Engineer: The target is a homing endonuclease LAGLIDADG domain-containing protein from unclassified Euryarchaeota.

Target sequence: MRSMTRKSMMGLVREGTRKVRGPGYIVTWDVNSRDQTMTNRVRYFMFGNGARSPDDGLPRVGFVWKEGVRYVAQSTLFVKPHRLAEVRRFLTENGIDHDLDPVVFT

Starting minibinder sequence: SHMYLRVLLKIIKNPFPDILSKEELEEVKDEVRKIAERSSEEKFKKFRTEVVKYFAEIDDPKKALEALKKLIEKN

A model of the two together, with the target as the first chain:
Amino acid sequence: MRSMTRKSMMGLVREGTRKVRGPGYIVTWDVNSRDQTMTNRVRYFMFGNGARSPDDGLPRVGFVWKEGVRYVAQSTLFVKPHRLAEVRRFLTENGIDHDLDPVVFT
Amino acid sequence: SHMYLRVLLKIIKNPFPDILSKEELEEVKDEVRKIAERSSEEKFKKFRTEVVKYFAEIDDPKKALEALKKLIEKN
Repeated sequence: MRSMTRKSMMGLVREGTRKVRGPGYIVTWDVNSRDQTMTNRVRYFMFGNGARSPDDGLPRVGFVWKEGVRYVAQSTLFVKPHRLAEVRRFLTENGIDHDLDPVVFT
Repeated sequence: SHMYLRVLLKIIKNPFPDILSKEELEEVKDEVRKIAERSSEEKFKKFRTEVVKYFAEIDDPKKALEALKKLIEKN
């Protein structure tokens, strides 16, 4: 029986968001890997999980799939300026150590 | 500060798990730690930003590793 090599969700997001360029911010964050609750919160916020919101029943779209967001690497995004407030708020409200570095992606 | 280093070491670990031995990966991590030790926070942040830019553009993990090694040699 041939083993299916599972494409990582991070690899798929990286391919799908590669076109996001120009002025914006590198966003990095750091969560203790032993903190399962916060690790899961970040995973659900960033990538979604197919679950529906209990408030309106619509599928939850992960932040990395939003327009103007580029997944770069583990714990690292590039975001356009109009997307910064949402991710900044999420990280700040959850007490997650993070950095916002203005850059131009070309 | 230490967050830039910790996150960068996570980035390095993630894309190379099938290319480097554990010993080789630790050698690469040690070189990055040495750069952090001898660099101002501003200089190290620029190094981190260059690594992130290369990793964003390079599809091939082997090419990404070669780019990282060149950045390490420059710093």

Analyst: All the structures and binding effects here are computed, not measured.

Engineer: Does E57Y make the binder stick better to the target?

Analyst: No, predicted binding gets worse. The binder's Glu57, in helix 3, forms salt bridges with the target's Arg21 and Arg70 and a backbone hydrogen bond to Arg18. Tyrosine instead packs against the target's Phe105 and Thr106 and hydrogen-bonds to the Thr106 backbone. That apparently cannot replace a negative charge beside the arginines.

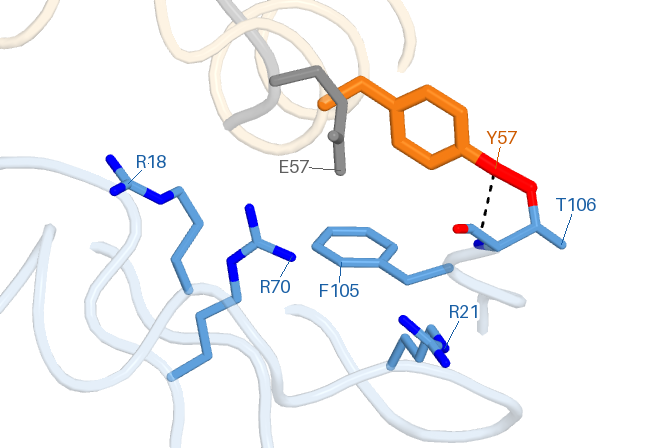
E57Y near target Arg18, Arg21, Arg70, Phe105 and Thr106, with the old side chain gray, the new one orange and target residues blue. Dashes in these pictures mark polar contacts in a single prediction; some don't hold up in repeat predictions, and the text doesn't count them.

Engineer: With P15E, does the binder become less sticky?

Analyst: No, it is predicted to become far stickier, and this mutant becomes the baseline. The binder's Pro15, in helix 1, has no lasting target contact, whereas glutamate forms a salt bridge with the target's Arg14. Binder Ile11 also gains packing against target Gln74, though helix 3 loses some contacts. Proline constrains a helical backbone, so its removal may matter more than the new charge pair.

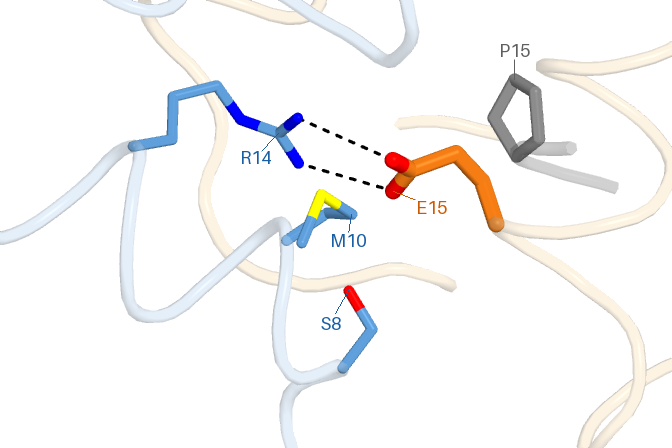
P15E with target Ser8, Met10 and Arg14.

Engineer: Is the K62Y mutant going to bind worse?

Analyst: No, about equally in the prediction, so the baseline stays. The binder's Lys62, in helix 4, only grazes the target's Thr5, and tyrosine finds no regular partner. There seems little to lose here.

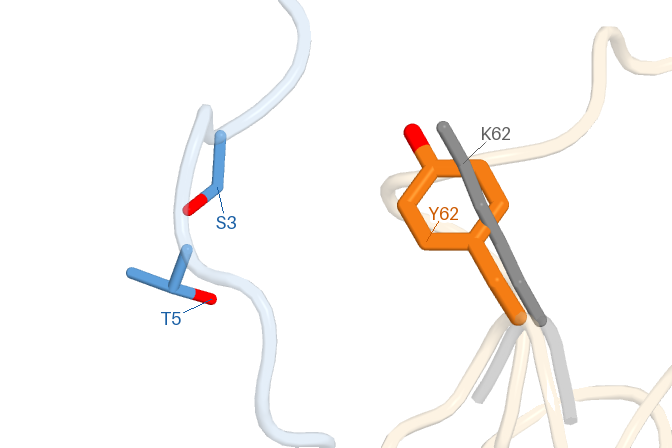
K62Y with target Ser3 and Thr5.

Engineer: Y4G would impair recognition of the target. True?

Analyst: True, predicted recognition is impaired. The binder's Tyr4, in helix 1, packs against the target's Asp99 and hydrogen-bonds to it, and glycine does neither. That aspartate also trades a salt bridge with binder Lys45 for one with Arg48. The position probably needs a side chain that reaches Asp99, and glycine may loosen the helix too.

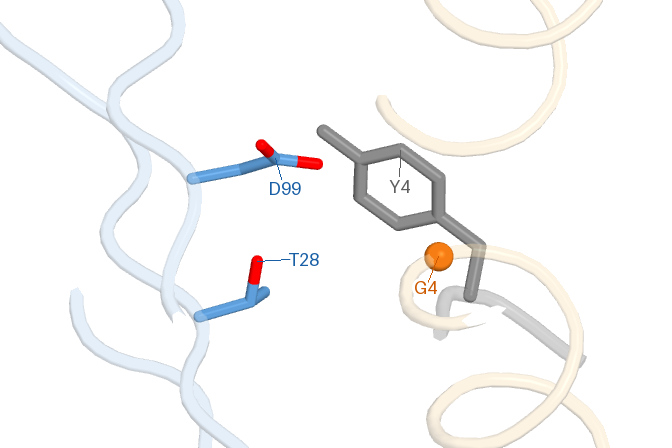
Y4G with target Thr28 and Asp99.

Engineer: How does R48K affect the thermodynamic favorability of binding?

Analyst: It goes down in the prediction. At this helix 3 position, arginine and lysine both hydrogen-bond to the target's Thr28. Binder Thr49 gains a hydrogen bond to target Asp101, while binder Lys53 loses one to the target's Val104 backbone. These exchanges do not clearly explain the decline.

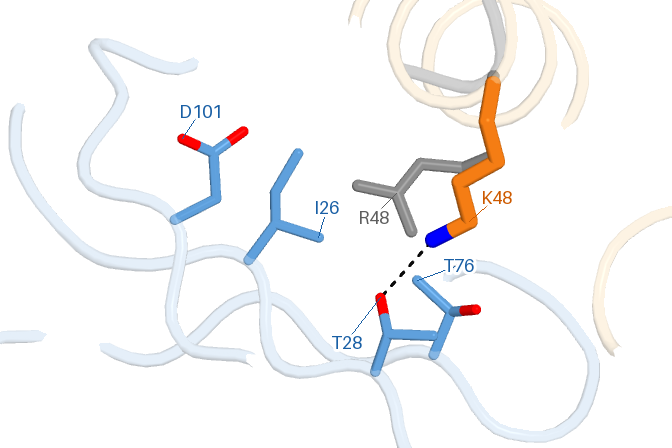
R48K with target Ile26, Thr28, Thr76 and Asp101.

Engineer: Does K10V help the binder stick?

Analyst: No, it weakens predicted binding. The binder's Lys10, in helix 1, forms a salt bridge with the target's Asp30 and a hydrogen bond to the Val31 backbone. Valine gives up both and packs against the target's Gln74. This acidic loop seems to prefer a long, positively charged side chain.

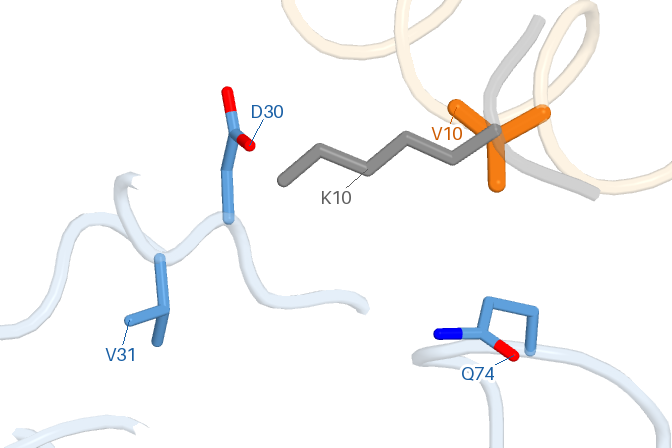
K10V with target Asp30, Val31 and Gln74.

Engineer: Is the binder less sticky with E57W?

Analyst: Yes, it is expected to be less sticky. Tryptophan lies against the target's Arg21 and Thr106, but the glutamate's salt bridges to Arg21 and Arg70 disappear, as does binder Val52's packing on target Val72. As with tyrosine, a ring appears to be a poor substitute for the charge.

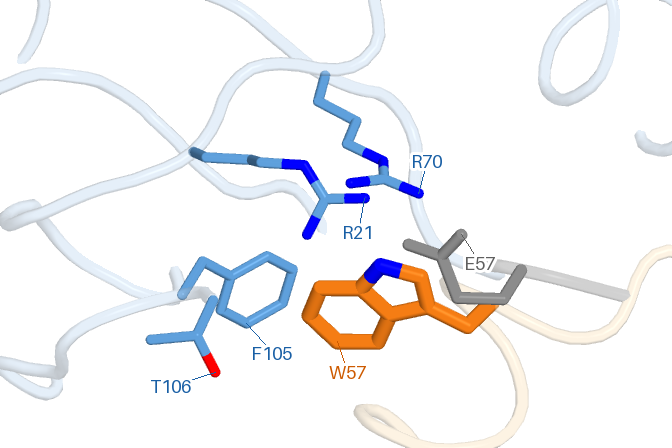
E57W with target Arg21, Arg70, Phe105 and Thr106.

Engineer: Will the A56Q mutant bind worse?

Analyst: Yes, worse in the model. The binder's Ala56, in helix 3, nestles against the target's Val72 and Phe105, and its backbone hydrogen-bonds to Arg70. Glutamine adds a hydrogen bond and packing with Arg70 but leaves Val72, and neighboring binder Glu57 loses both salt bridges. The longer side chain likely crowds a spot suited to a small one.

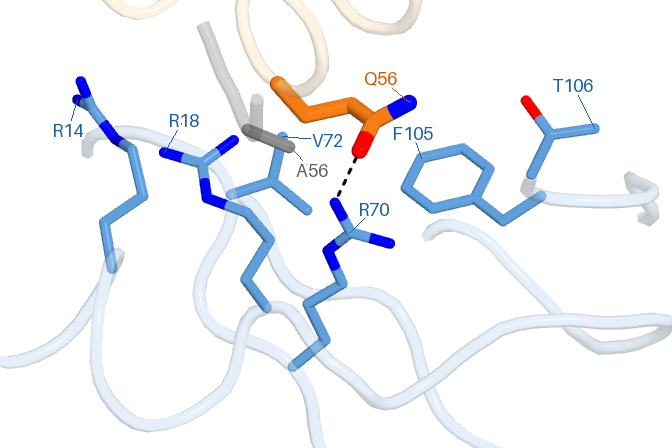
A56Q with target Arg14, Arg18, Arg70, Val72, Phe105 and Thr106.

Engineer: E15R would impair recognition. Is that true?

Analyst: Not true, predicted recognition holds steady, and the baseline keeps Glu15. Arginine loses the salt bridge to the target's Arg14 and finds no stable replacement, while other binder contacts come and go. Since reversing the charge is tolerated, the earlier gain plausibly owes more to removing proline than to that bridge.

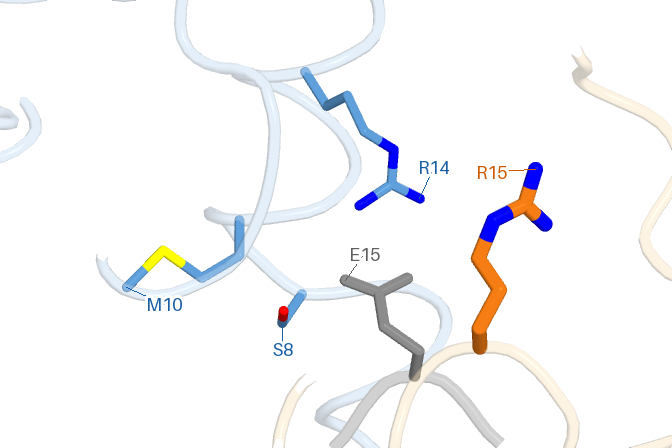
E15R with target Ser8, Met10 and Arg14.

Engineer: How does E57Y affect the favorability of binding now that the baseline carries Glu15?

Analyst: Computed favorability goes down again. Tyrosine makes the same contacts with the target's Phe105 and Thr106 and again forfeits the salt bridges to Arg21 and Arg70. The preference for glutamate holds on both backgrounds.

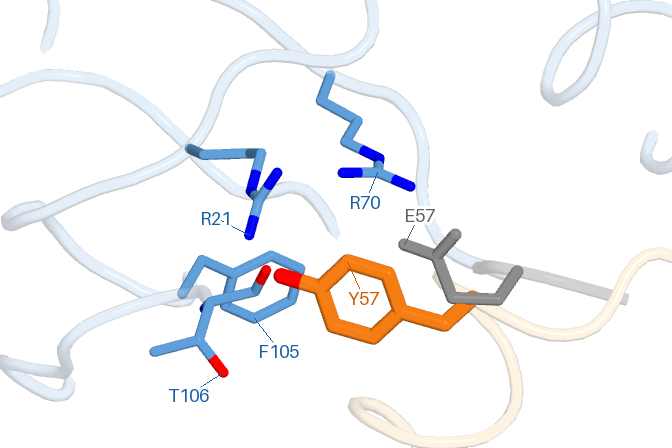
E57Y with target Arg21, Arg70, Phe105 and Thr106.

Engineer: Does V7W make the binder stick better?

Analyst: No, modelled binding is worse. The binder's Val7, in helix 1, rests on the target's Thr28 and Asp30. Tryptophan keeps Thr28, packs against Thr76 and hydrogen-bonds to both Thr76 and the Gln74 backbone. However, it leaves Asp30, as does binder Met3, and binder Glu15 loses its salt bridge. The bulky ring may displace the helix, outweighing gains here and along helix 3.

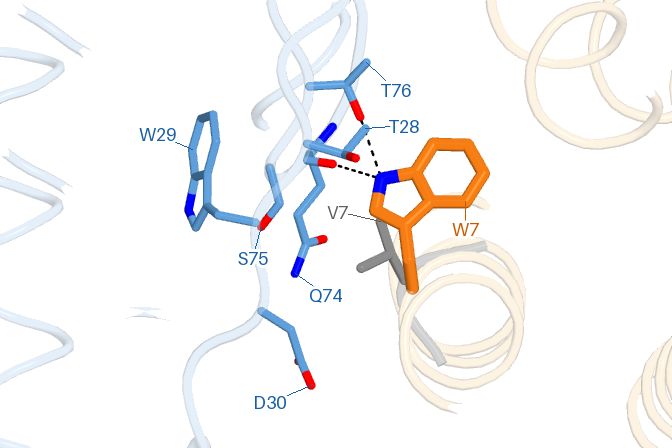
V7W with target Thr28, Trp29, Asp30, Gln74, Ser75 and Thr76.

Engineer: With Y54L, does the binder become less sticky?

Analyst: No, it is predicted to be stickier, and the mutation joins P15E in the baseline. Neither tyrosine nor leucine at this helix 3 position stays in contact with the target, but binder Thr49 and Val52 both gain packing against the target's Ile26. The effect looks indirect, perhaps because leucine lets the helix settle more snugly.

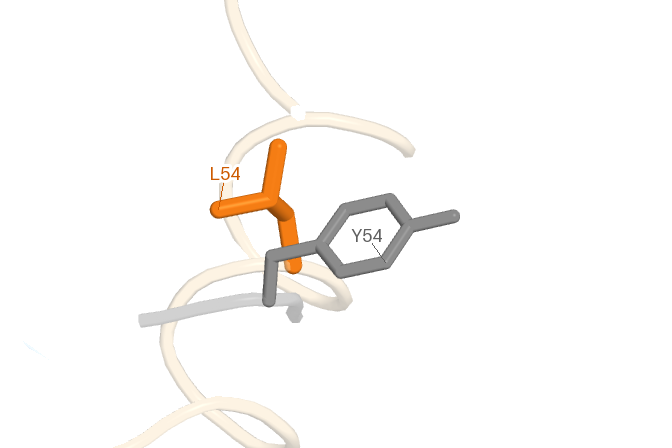
Y54L, with no target residue close enough to be drawn.

Engineer: Is the Y4R mutant going to bind worse?

Analyst: No, predicted binding is about equal, so Tyr4 stays. Arginine still packs against the target's Asp99 and exchanges the hydrogen bond for salt bridges with Asp99 and Asp101. Unlike glycine, it can reach this acidic patch, which probably explains why it is tolerated.

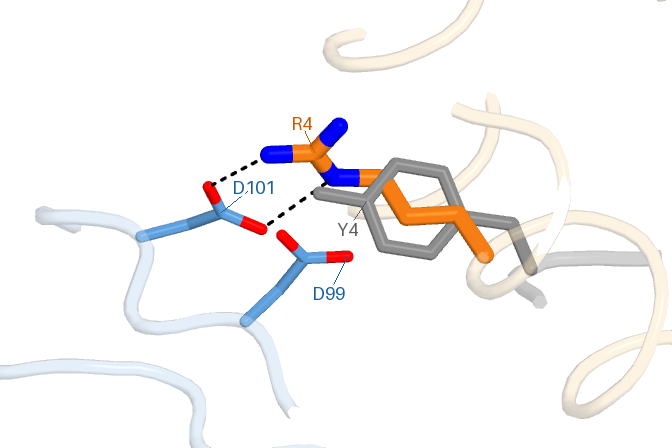
Y4R with target Asp99 and Asp101.

Engineer: On the Leu54 baseline, R48K would impair recognition. True?

Analyst: True, according to the prediction. Here the binder's Arg48 both hydrogen-bonds to the target's Thr28 and forms a salt bridge with Asp101. Lysine pairs only with Asp99, and binder Thr49 slips off target Ile26. Lysine keeps the charge yet fares worse on both backgrounds, suggesting that arginine's reach and broad, forked tip matter.

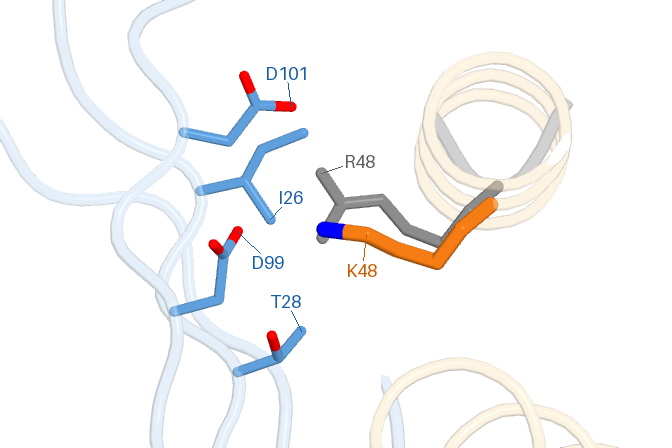
R48K with target Ile26, Thr28, Asp99 and Asp101.

Engineer: What does T49W do to the favorability of binding?

Analyst: The prediction has it falling sharply. The binder's Thr49, in helix 3, packs against the target's Ile26 and hydrogen-bonds to Asp101. Tryptophan spreads across Ile26, Val103 and Phe105 but loses that bond. Binder Val52 and Lys53 also come away from target Ile26 and Phe105, respectively. Both the missing hydroxyl and the bulk could contribute.

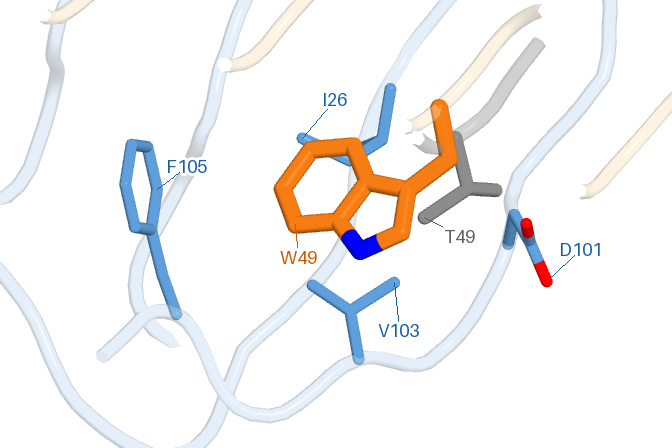
T49W with target Ile26, Asp101, Val103 and Phe105.

Engineer: Does D18E make the binder stick better?

Analyst: No, predicted binding stays roughly where it is, and so does the baseline. The binder's Asp18 sits in a loop with no persistent target contact. The longer glutamate merely brushes the target's Arg6, apparently too lightly to matter.

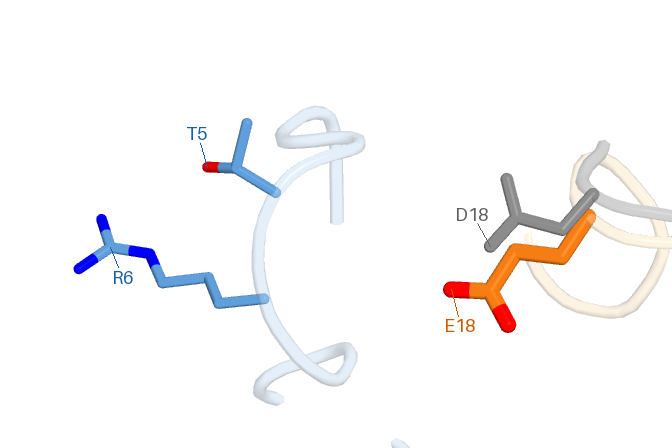
D18E with target Thr5 and Arg6.

Engineer: Does T49V leave the binder less sticky?

Analyst: Yes, far less sticky in the model. Valine still packs against the target's Ile26 and touches Asp101, but it cannot hydrogen-bond to the aspartate, and binder Lys45 loses its salt bridge there too. Valine is nearly threonine's size, so the hydroxyl looks like the key feature, with a methyl group ill-suited to the charged neighbor.

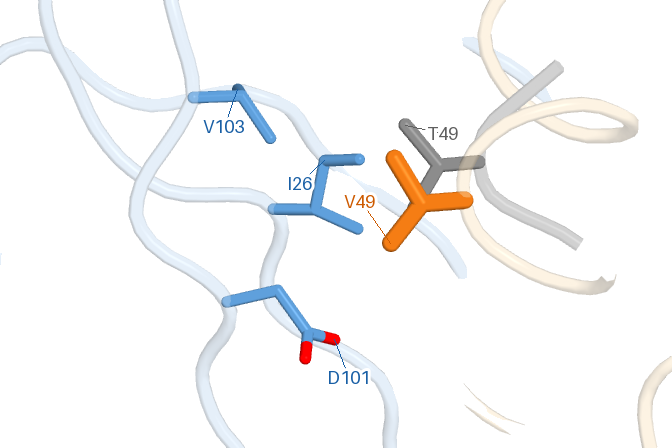
T49V with target Ile26, Asp101 and Val103.

Engineer: Will the I12V mutant bind worse?

Analyst: No, it is expected to bind about equally, and the baseline keeps Ile12. Neither side chain at this helix 1 position engages the target consistently. Binder Arg6 gains packing against target Asp30 while binder Thr49 loses it against target Ile26, with no evident net effect.

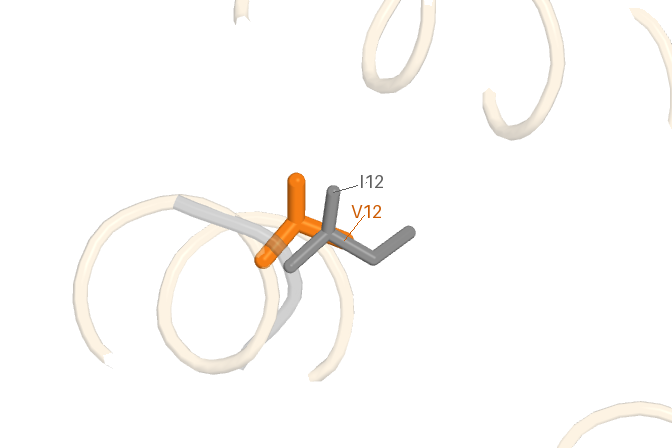
I12V, with no target residue close enough to be drawn.

Engineer: Which design is best overall?

Analyst: The one carrying P15E and Y54L, which has a confidently modelled interface and is predicted to bind far better than the start.

Final sequence: SHMYLRVLLKIIKNEFPDILSKEELEEVKDEVRKIAERSSEEKFKKFRTEVVKLFAEIDDPKKALEALKKLIEKN

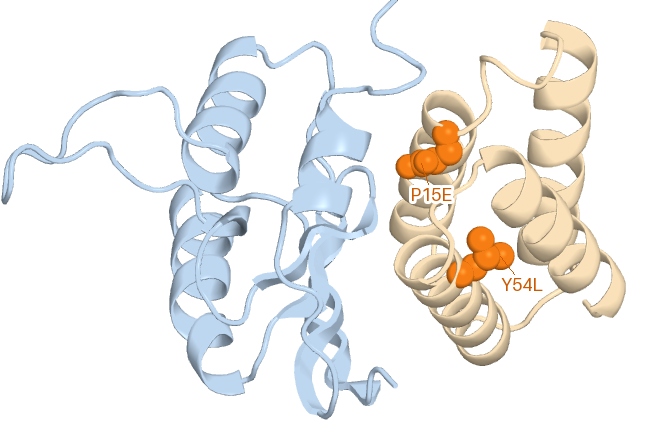
The final complex, with the target pale blue, the binder pale orange and the side chains that differ from the start as orange spheres.

Engineer: What does this target want from a binder?

Analyst: The predictions favor two helices that offer positive charges and hydrogen-bond donors to the target's aspartates, with compact side chains against its strands. On binder helix 1, that means Lys10 for target Asp30, tyrosine or arginine at position 4 for Asp99, and a modest Val7 against Thr28. Binder Met3, Arg6, Ile11 and Asn14 also make contacts, though no mutant tests them.

On helix 3, the predictions favor Arg48 and especially the Thr49 hydroxyl, which join Lys45 around target Asp101. Binder Val52, Lys53 and a small Ala56 cover the hydrophobic patch formed by target Ile26, Val72 and Phe105. Glutamate is preferred to aromatics at binder position 57, although its salt bridges are not among the final model's steady contacts. Leucine at 54 seems to help indirectly.

In the binder, the predictions argue against proline at 15, glycine at 4, lysine at 48, added bulk at 7 or 56, and trading the polar groups at 10, 49 or 57 for hydrophobic packing.